Student: The target is a bacterial 8-oxo-dGTP diphosphatase, with this sequence: MHSGAQPNLIAVAVVRRNDHFLIGRRPAGANLAGLWEFPGGKLEEPESLEDAAIRECAEETGLRIRVLRELLVEEVSYDHGDLKLHFFLCEPLGKDRVPQSPFQWVARKNLASYEFPAANQAVLEWAGREEN

The starting minibinder is: SLAQLPQEPRESFEYTVRKIKKVRRKYGRKRARARERGSEEEEEEARREQIREIRALILQFLGYLVKVNPAVARELARQ

This is the structural model for those sequences.
């Protein structure tokens, strides 16, 4: 085990299927209540960031996924330190496509109607583009 | 189970329970790795960190509940 504090590395699973994305709304009382999010969470060494995205998605949504590629990285500064969010394009494995609440599939064309934290702006701009 | 909560606080409660379960899994993995390394110090530290994180989640939920439904919060405090 490393002796220092955990790095502020966050793995985010941008899960796409049939031009839909997997997102969920944070409930009242939670940090950033009412905002929407992709599955994700902090890296737990010794796993890779890709494995962290897979683990977080399985834990939060119940869905197994594979990582296709990294989309982008965003750095966010706070008074107490920096976060580094790694966004990965993912797709579901297997035949089960029903995520656990509060996650749901949302069509790409409707993504702009959902409010996300500011750190997601670049990935949402990417996600909103047509595939061609 | 506090199934009698209105919908919004009930959703917040259920979310908190899910977050607690994630914390337990995270620290279960940390303790397992500490045991493999033979480190009682690391295992005890993981136990303390787990308690702190779970306590913070519970306090966050109760703080919310006091604000939006003080009668229910007072009832839970008596139990």
């Amino acid at each position: 085990m490393h002796s220092g504090a955990q790095p502020n590395l966050i793995a985010v699973a941008v899960v796409r299927r049939n031009d839909h994305f997997l997102i969920g709304r944070r409930p009242a009382g939670a940090n950033l209540a009412g905002l929407w999010e992709f599955p994700g969470g902090k890296l737990e060494e010794p796993e890779s960031l890709e494995d962290a995205a897979i683990r977080e998605c399985a834990e939060e949504t119940g869905l197994r996924i594979r990582v296709l590629r990294e989309l982008l990285v965003e750095e966010v500064s706070y008074d107490h330190g920096d976060l580094k969010l790694h966004f990965f394009l993912c797709e579901p494995l297997g035949k089960d496509r029903v995520p656990q609440s509060p996650f749901q599939w949302v069509a790409r064309k409707n993504l702009a109607s959902y409010e996300f934290p500011a750190a997601n702006q670049a990935v949402l701009e990417w996600a909103g583009r047509e595939e061609n | 189970s506090l199934a009698q909560l209105p919908q919004e606080p009930r959703e917040s409660f259920e979310y908190t329970v899910r977050k607690i379960k994630k914390v337990r899994r995270k620290y279960g993995r940390k303790r397992a790795r500490a045991r493999e390394r033979g480190s009682e110090e690391e295992e005890e530290e993981a136990r303390r960190e787990q308690i702190r994180e779970i306590r913070a989640l519970i306090l966050q939920f109760l703080g919310y509940l006091v604000k939006v439904n003080p009668a229910v919060a007072r009832e839970l405090a008596r139990q």

Tutor: All the structures and binding outcomes we discuss are computed predictions, and none is a measurement.

Student: What does R25->L do in the binder?

Tutor: It is expected to enhance affinity, and this mutant becomes the best design so far. The arginine, on helix 1, only grazes target E59. Leucine packs against that glutamate, and binder K22 now does too. A compact nonpolar side chain may fit better along the glutamate's carbon stem.

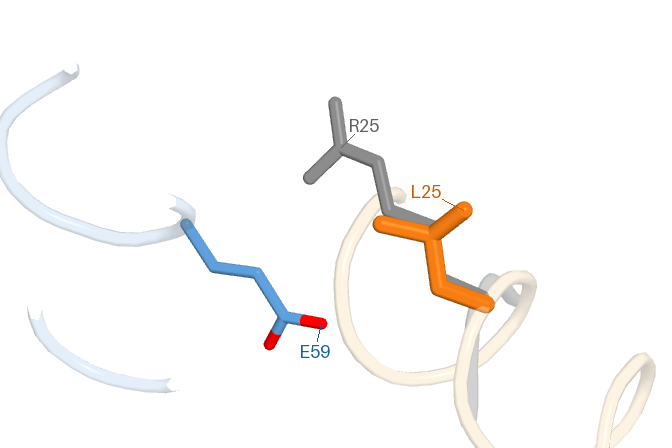
Binder R25->L beside target E59, with the old side chain in gray, the new one in orange and the target in blue. Throughout, dashed lines are the polar contacts of just the one model drawn; only those that persist from model to model count as bonds in the text.

Student: How about V66->P?

Tutor: Predicted affinity is lower, so valine stays. Neither residue makes a steady target contact from this site on helix 2. Proline lacks the backbone NH that a helix uses for hydrogen bonding, so it probably disturbs the binder's own fold.

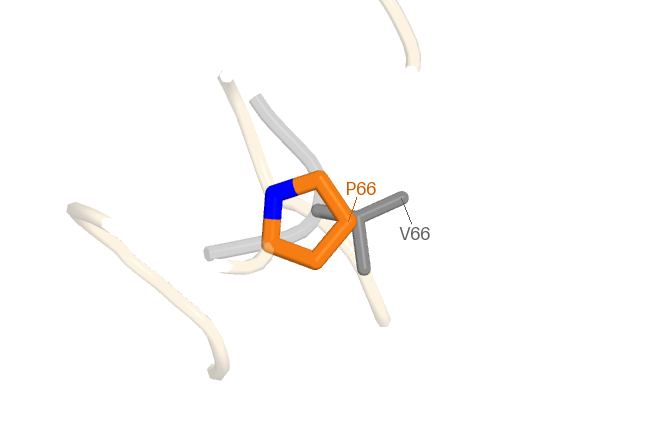
The binder mutation V66->P.

Student: What happens with S12->A/K26->L/R33->M?

Tutor: The combination is computed to be strongly unfavorable and is dropped. In the best design so far, binder S12 hydrogen bonds to the backbone of target A28, binder K26 lies against target E44, and binder R33 hydrogen bonds to the backbone of target E45 while resting on P46. The mutant cannot be placed reliably on the target. Losing these polar side chains from helix 1 may remove needed anchors, but their separate effects are unknown.

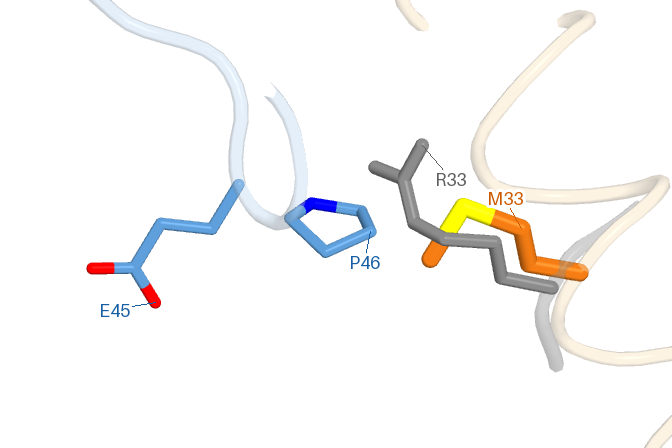
Binder R33->M with target E45 and P46.

Student: And E11->F/R55->L/G63->I in the binder?

Tutor: The modelled interaction gets stronger, and all three are carried forward. On helix 1, E11 only brushes target P27, whereas F11 packs against target R25, R26, P27 and P102. Nearby, binder E8 gains a salt bridge to target R25 and a hydrogen bond to the A28 backbone, and binder S12 settles against target P27.

Proline rings and arginine stems make a good surface for an aromatic ring, and binder positions 55 and 63, on helix 2, have no steady target contact before or after. That makes F11 a plausible contributor, though no mutant isolates it.

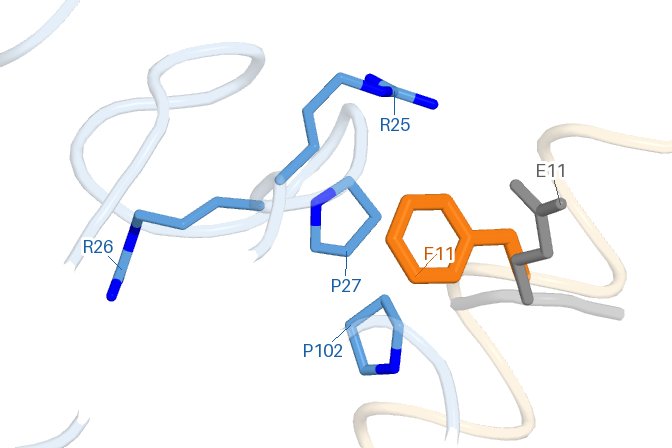
Binder E11->F with target R25, R26, P27 and P102.

Student: What comes of Q60->V?

Tutor: Predicted affinity is about the same, and glutamine is retained. From helix 2 it hydrogen bonds to the backbone of target G29, which valine hardly reaches. The bond from binder S12 to target A28 also disappears. Apparently a hydrogen bond can be present in a model without adding much overall.

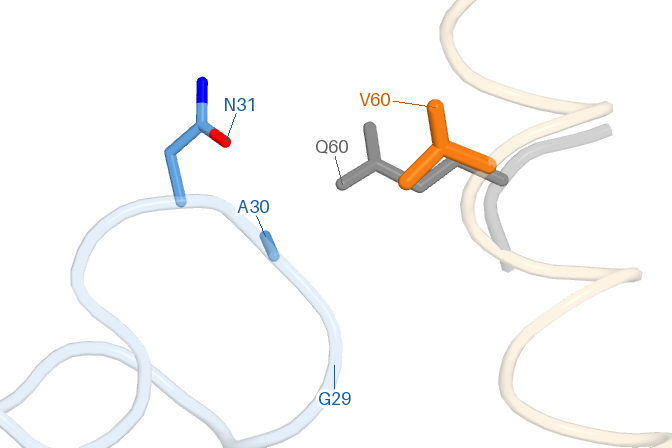
Binder Q60->V with target G29, A30 and N31.

Student: How does R29->Y fare?

Tutor: It is expected to reduce affinity sharply, so arginine stays. Binder R29, on helix 1, forms salt bridges with target E44 and E59, despite the like charge of target R55 nearby. With tyrosine, no trustworthy bound arrangement emerges. A neutral ring presumably cannot replace a long, positive side chain that reaches both carboxylates.

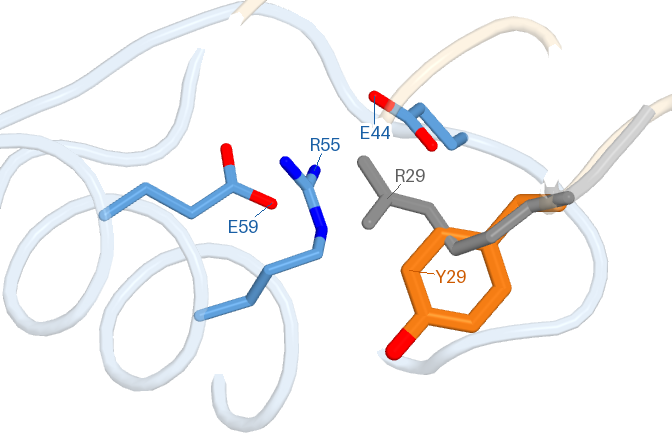
Binder R29->Y, laid onto the earlier design's pose, with target E44, R55 and E59.

Student: What about E8->H?

Tutor: The modelled interaction gets much weaker, and the mutation is discarded. On helix 1, E8 forms a salt bridge with target R25, and it both packs against target A28 and hydrogen bonds to its backbone. The mutant's position on the target is uncertain. Histidine carries no negative charge, so loss of the pairing with arginine is a likely cause, perhaps along with the change in shape.

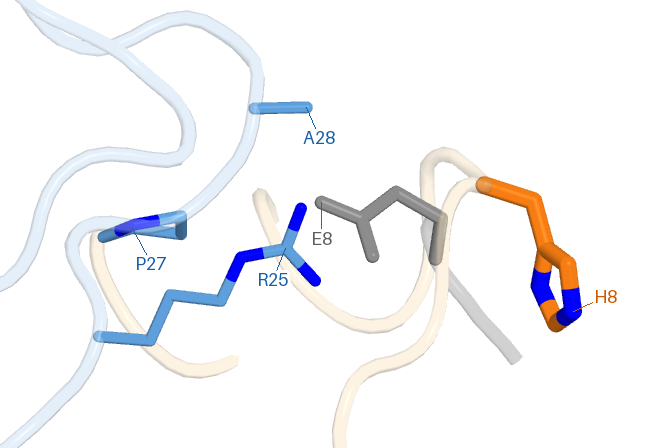
Binder E8->H with target R25, P27 and A28.

Student: What does S12->G/K22->R/L25->Y do?

Tutor: Predicted affinity is far lower, and none of these helix 1 mutations is kept. Beforehand, binder S12 contacts target P27 and A28, binder K22 forms salt bridges with target E56 and E60, and binder L25 rests on target E59. Afterward there is no dependable complex to inspect. Glycine may loosen the helix, or the larger arginine and tyrosine may crowd the acidic patch, but this mutant cannot separate those possibilities.

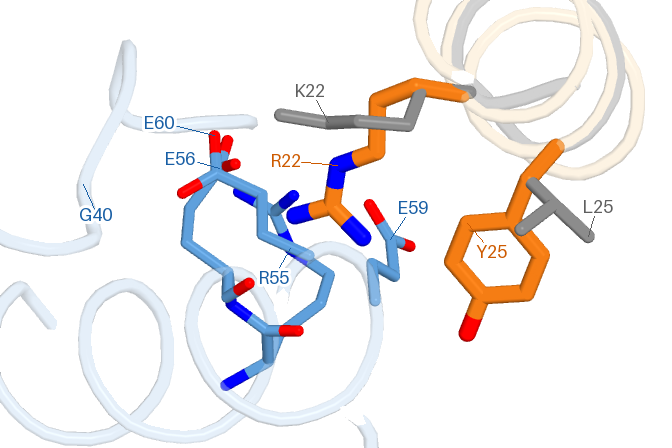
Binder K22->R/L25->Y, laid onto the earlier design's pose, with target G40, R55, E56, E59 and E60.

Student: And P9->E?

Tutor: This is computed to be favorable, making it the best design so far. Neither proline nor glutamate touches the target steadily, so contacts do not explain the gain. One possibility is that replacing proline changes the early part of helix 1 in a way that suits its neighbor, binder E8.

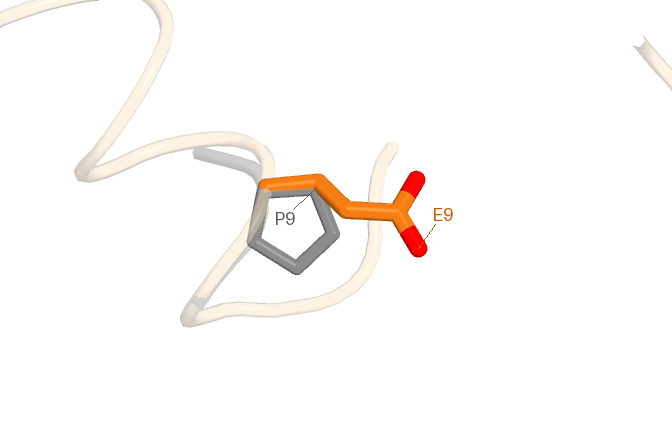
The binder mutation P9->E.

Student: What is the effect of R24->I?

Tutor: The modelled interaction is essentially unchanged, and R24 stays. Although this position is on helix 1, neither side chain engages the target, which may be why the swap is tolerated.

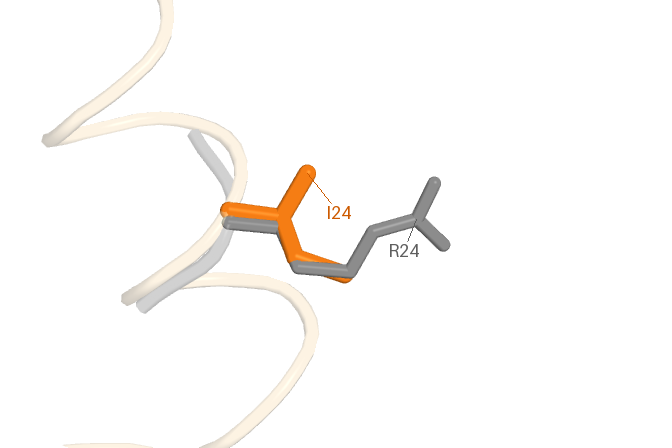
The binder mutation R24->I.

Student: How does P6->F/E43->I/V66->P turn out?

Tutor: It is expected to reduce affinity and is set aside. Binder position 6 is in a loop, 43 and 66 are on helix 2, and none has a lasting target contact before or after. Elsewhere, binder S12 loses its hydrogen bond to target A28. Since V66->P is computed to be unfavorable alone, the proline could account for the decline, leaving the other two mutations unresolved.

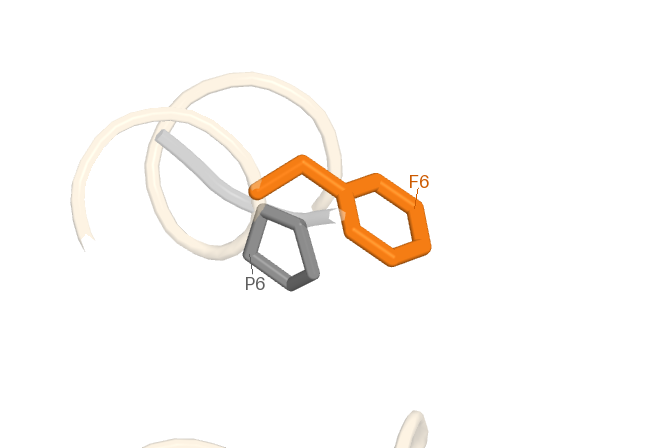
The binder mutation P6->F.

Student: What about E40->R?

Tutor: It is computed to be roughly neutral and is not adopted. The charge is reversed on helix 2, at a site where neither residue holds a contact with the target.

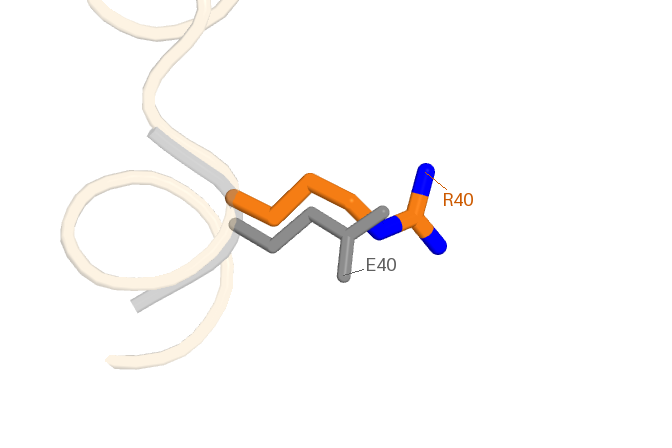
The binder mutation E40->R.

Student: And F61->Y?

Tutor: Predicted affinity hardly moves, so phenylalanine remains. This helix 2 position is next to binder Q60, but the ring makes no steady target contact with or without the hydroxyl.

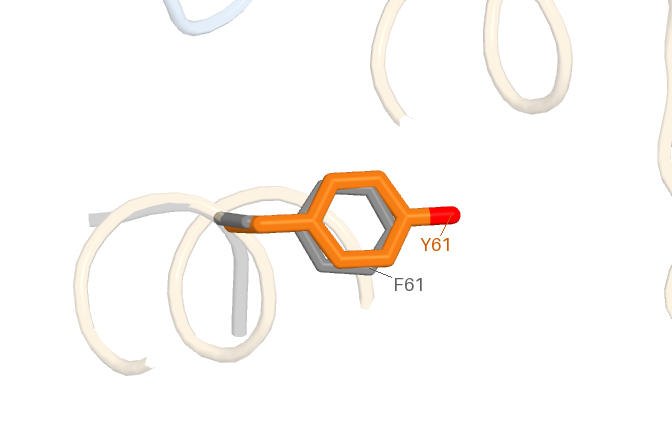
The binder mutation F61->Y.

Student: What happens with R74->E?

Tutor: Affinity is expected to stay about level, and the best design so far is unchanged. Neither residue engages the target from helix 3, so the sign of the charge seems to matter little here.

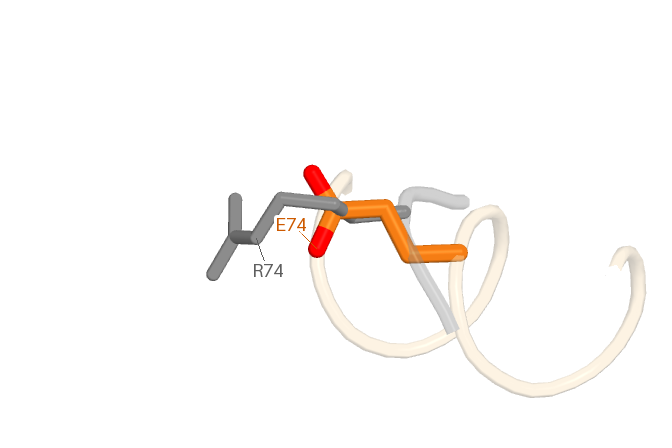
The binder mutation R74->E.

Student: How does K22->E fare?

Tutor: The modelled interaction gets weaker, so lysine is kept. Its salt bridges from helix 1 to target E56 and E60 give way to a negative charge close to those same glutamates. Binder K19 picks up a salt bridge with target E60, but that apparently does not make up for the lost pairing and the likely repulsion.

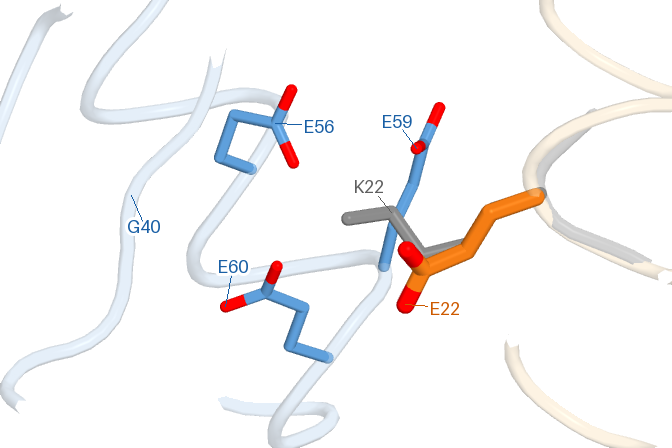
Binder K22->E with target G40, E56, E59 and E60.

Student: What does R29->H do?

Tutor: Predicted affinity is much lower, and arginine again stays. Without the helix 1 arginine that bridges target E44 and E59, the binder finds no convincing placement. Histidine is shorter and mostly uncharged at neutral pH. Together with the tyrosine mutant, this suggests that the site needs positive charge, reach or both.

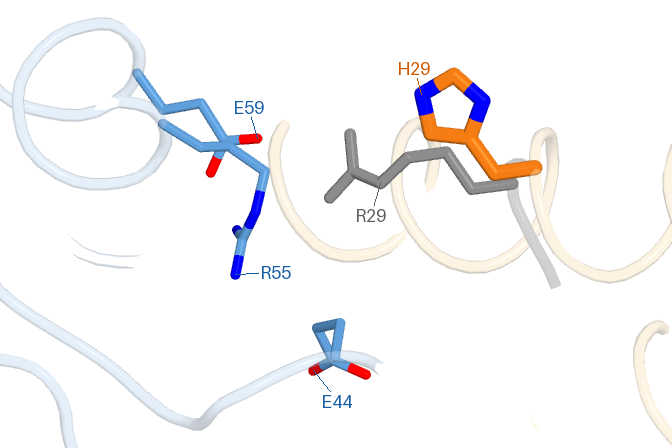
Binder R29->H with target E44, R55 and E59.

Student: Which design comes out best overall?

Tutor: It is the one carrying P9->E/E11->F/R25->L/R55->L/G63->I. Its predicted affinity is far higher than that of the starting binder, and its interface is modelled with confidence.

Its sequence is: SLAQLPQEERFSFEYTVRKIKKVRLKYGRKRARARERGSEEEEEEARREQIREILALILQFLIYLVKVNPAVARELARQ

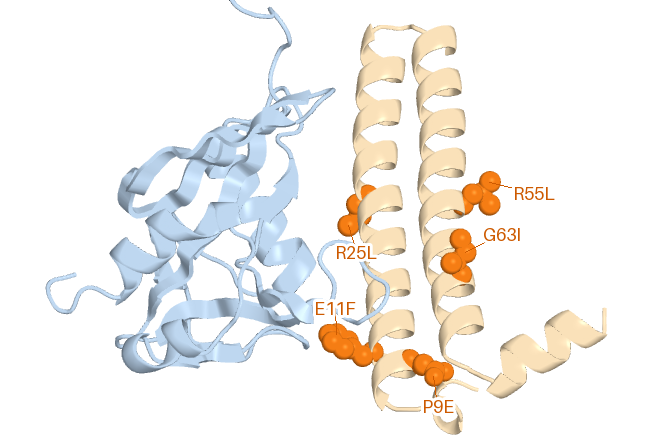
The whole final complex, with the target in pale blue, the binder in pale orange and the side chains that differ from the start as orange spheres.

Student: So what does this target want from a binder?

Tutor: The predictions favor a long helix whose side chains match two different patches. The first is the target stretch from R25 to N31. Here they favor an acidic residue at binder position 8 to pair with target R25. The best design also has an aromatic F11 against target R25, R26, P27 and P102, although its predicted benefit is seen only alongside two other mutations. A small, polar S12 meets the backbone of target A28. Binder Y15 hydrogen bonds to target R26 and packs against P27 and A30, while binder Y64, from helix 2, covers target A28 and G29. Neither tyrosine is varied, so their importance is untested. Binder Q60 bonds to target G29 and N31, yet valine does about as well.

The second patch is acidic. Here the predictions favor lysine at binder position 22 for target E56 and E60, arginine at 29 for target E44 and E59, and leucine at 25 for packing against target E59. Binder K26 and R33 extend the contact over target E44 and P46.

The changes to avoid, by these predictions, are removing the charge at binder position 8 or 29, reversing it at 22, putting proline into helix 2 at 66, and replacing several of the helix 1 contact residues at once. Most single substitutions away from the interface make little computed difference, but glutamate is favored over proline at position 9, so a residue can matter without steadily touching the target.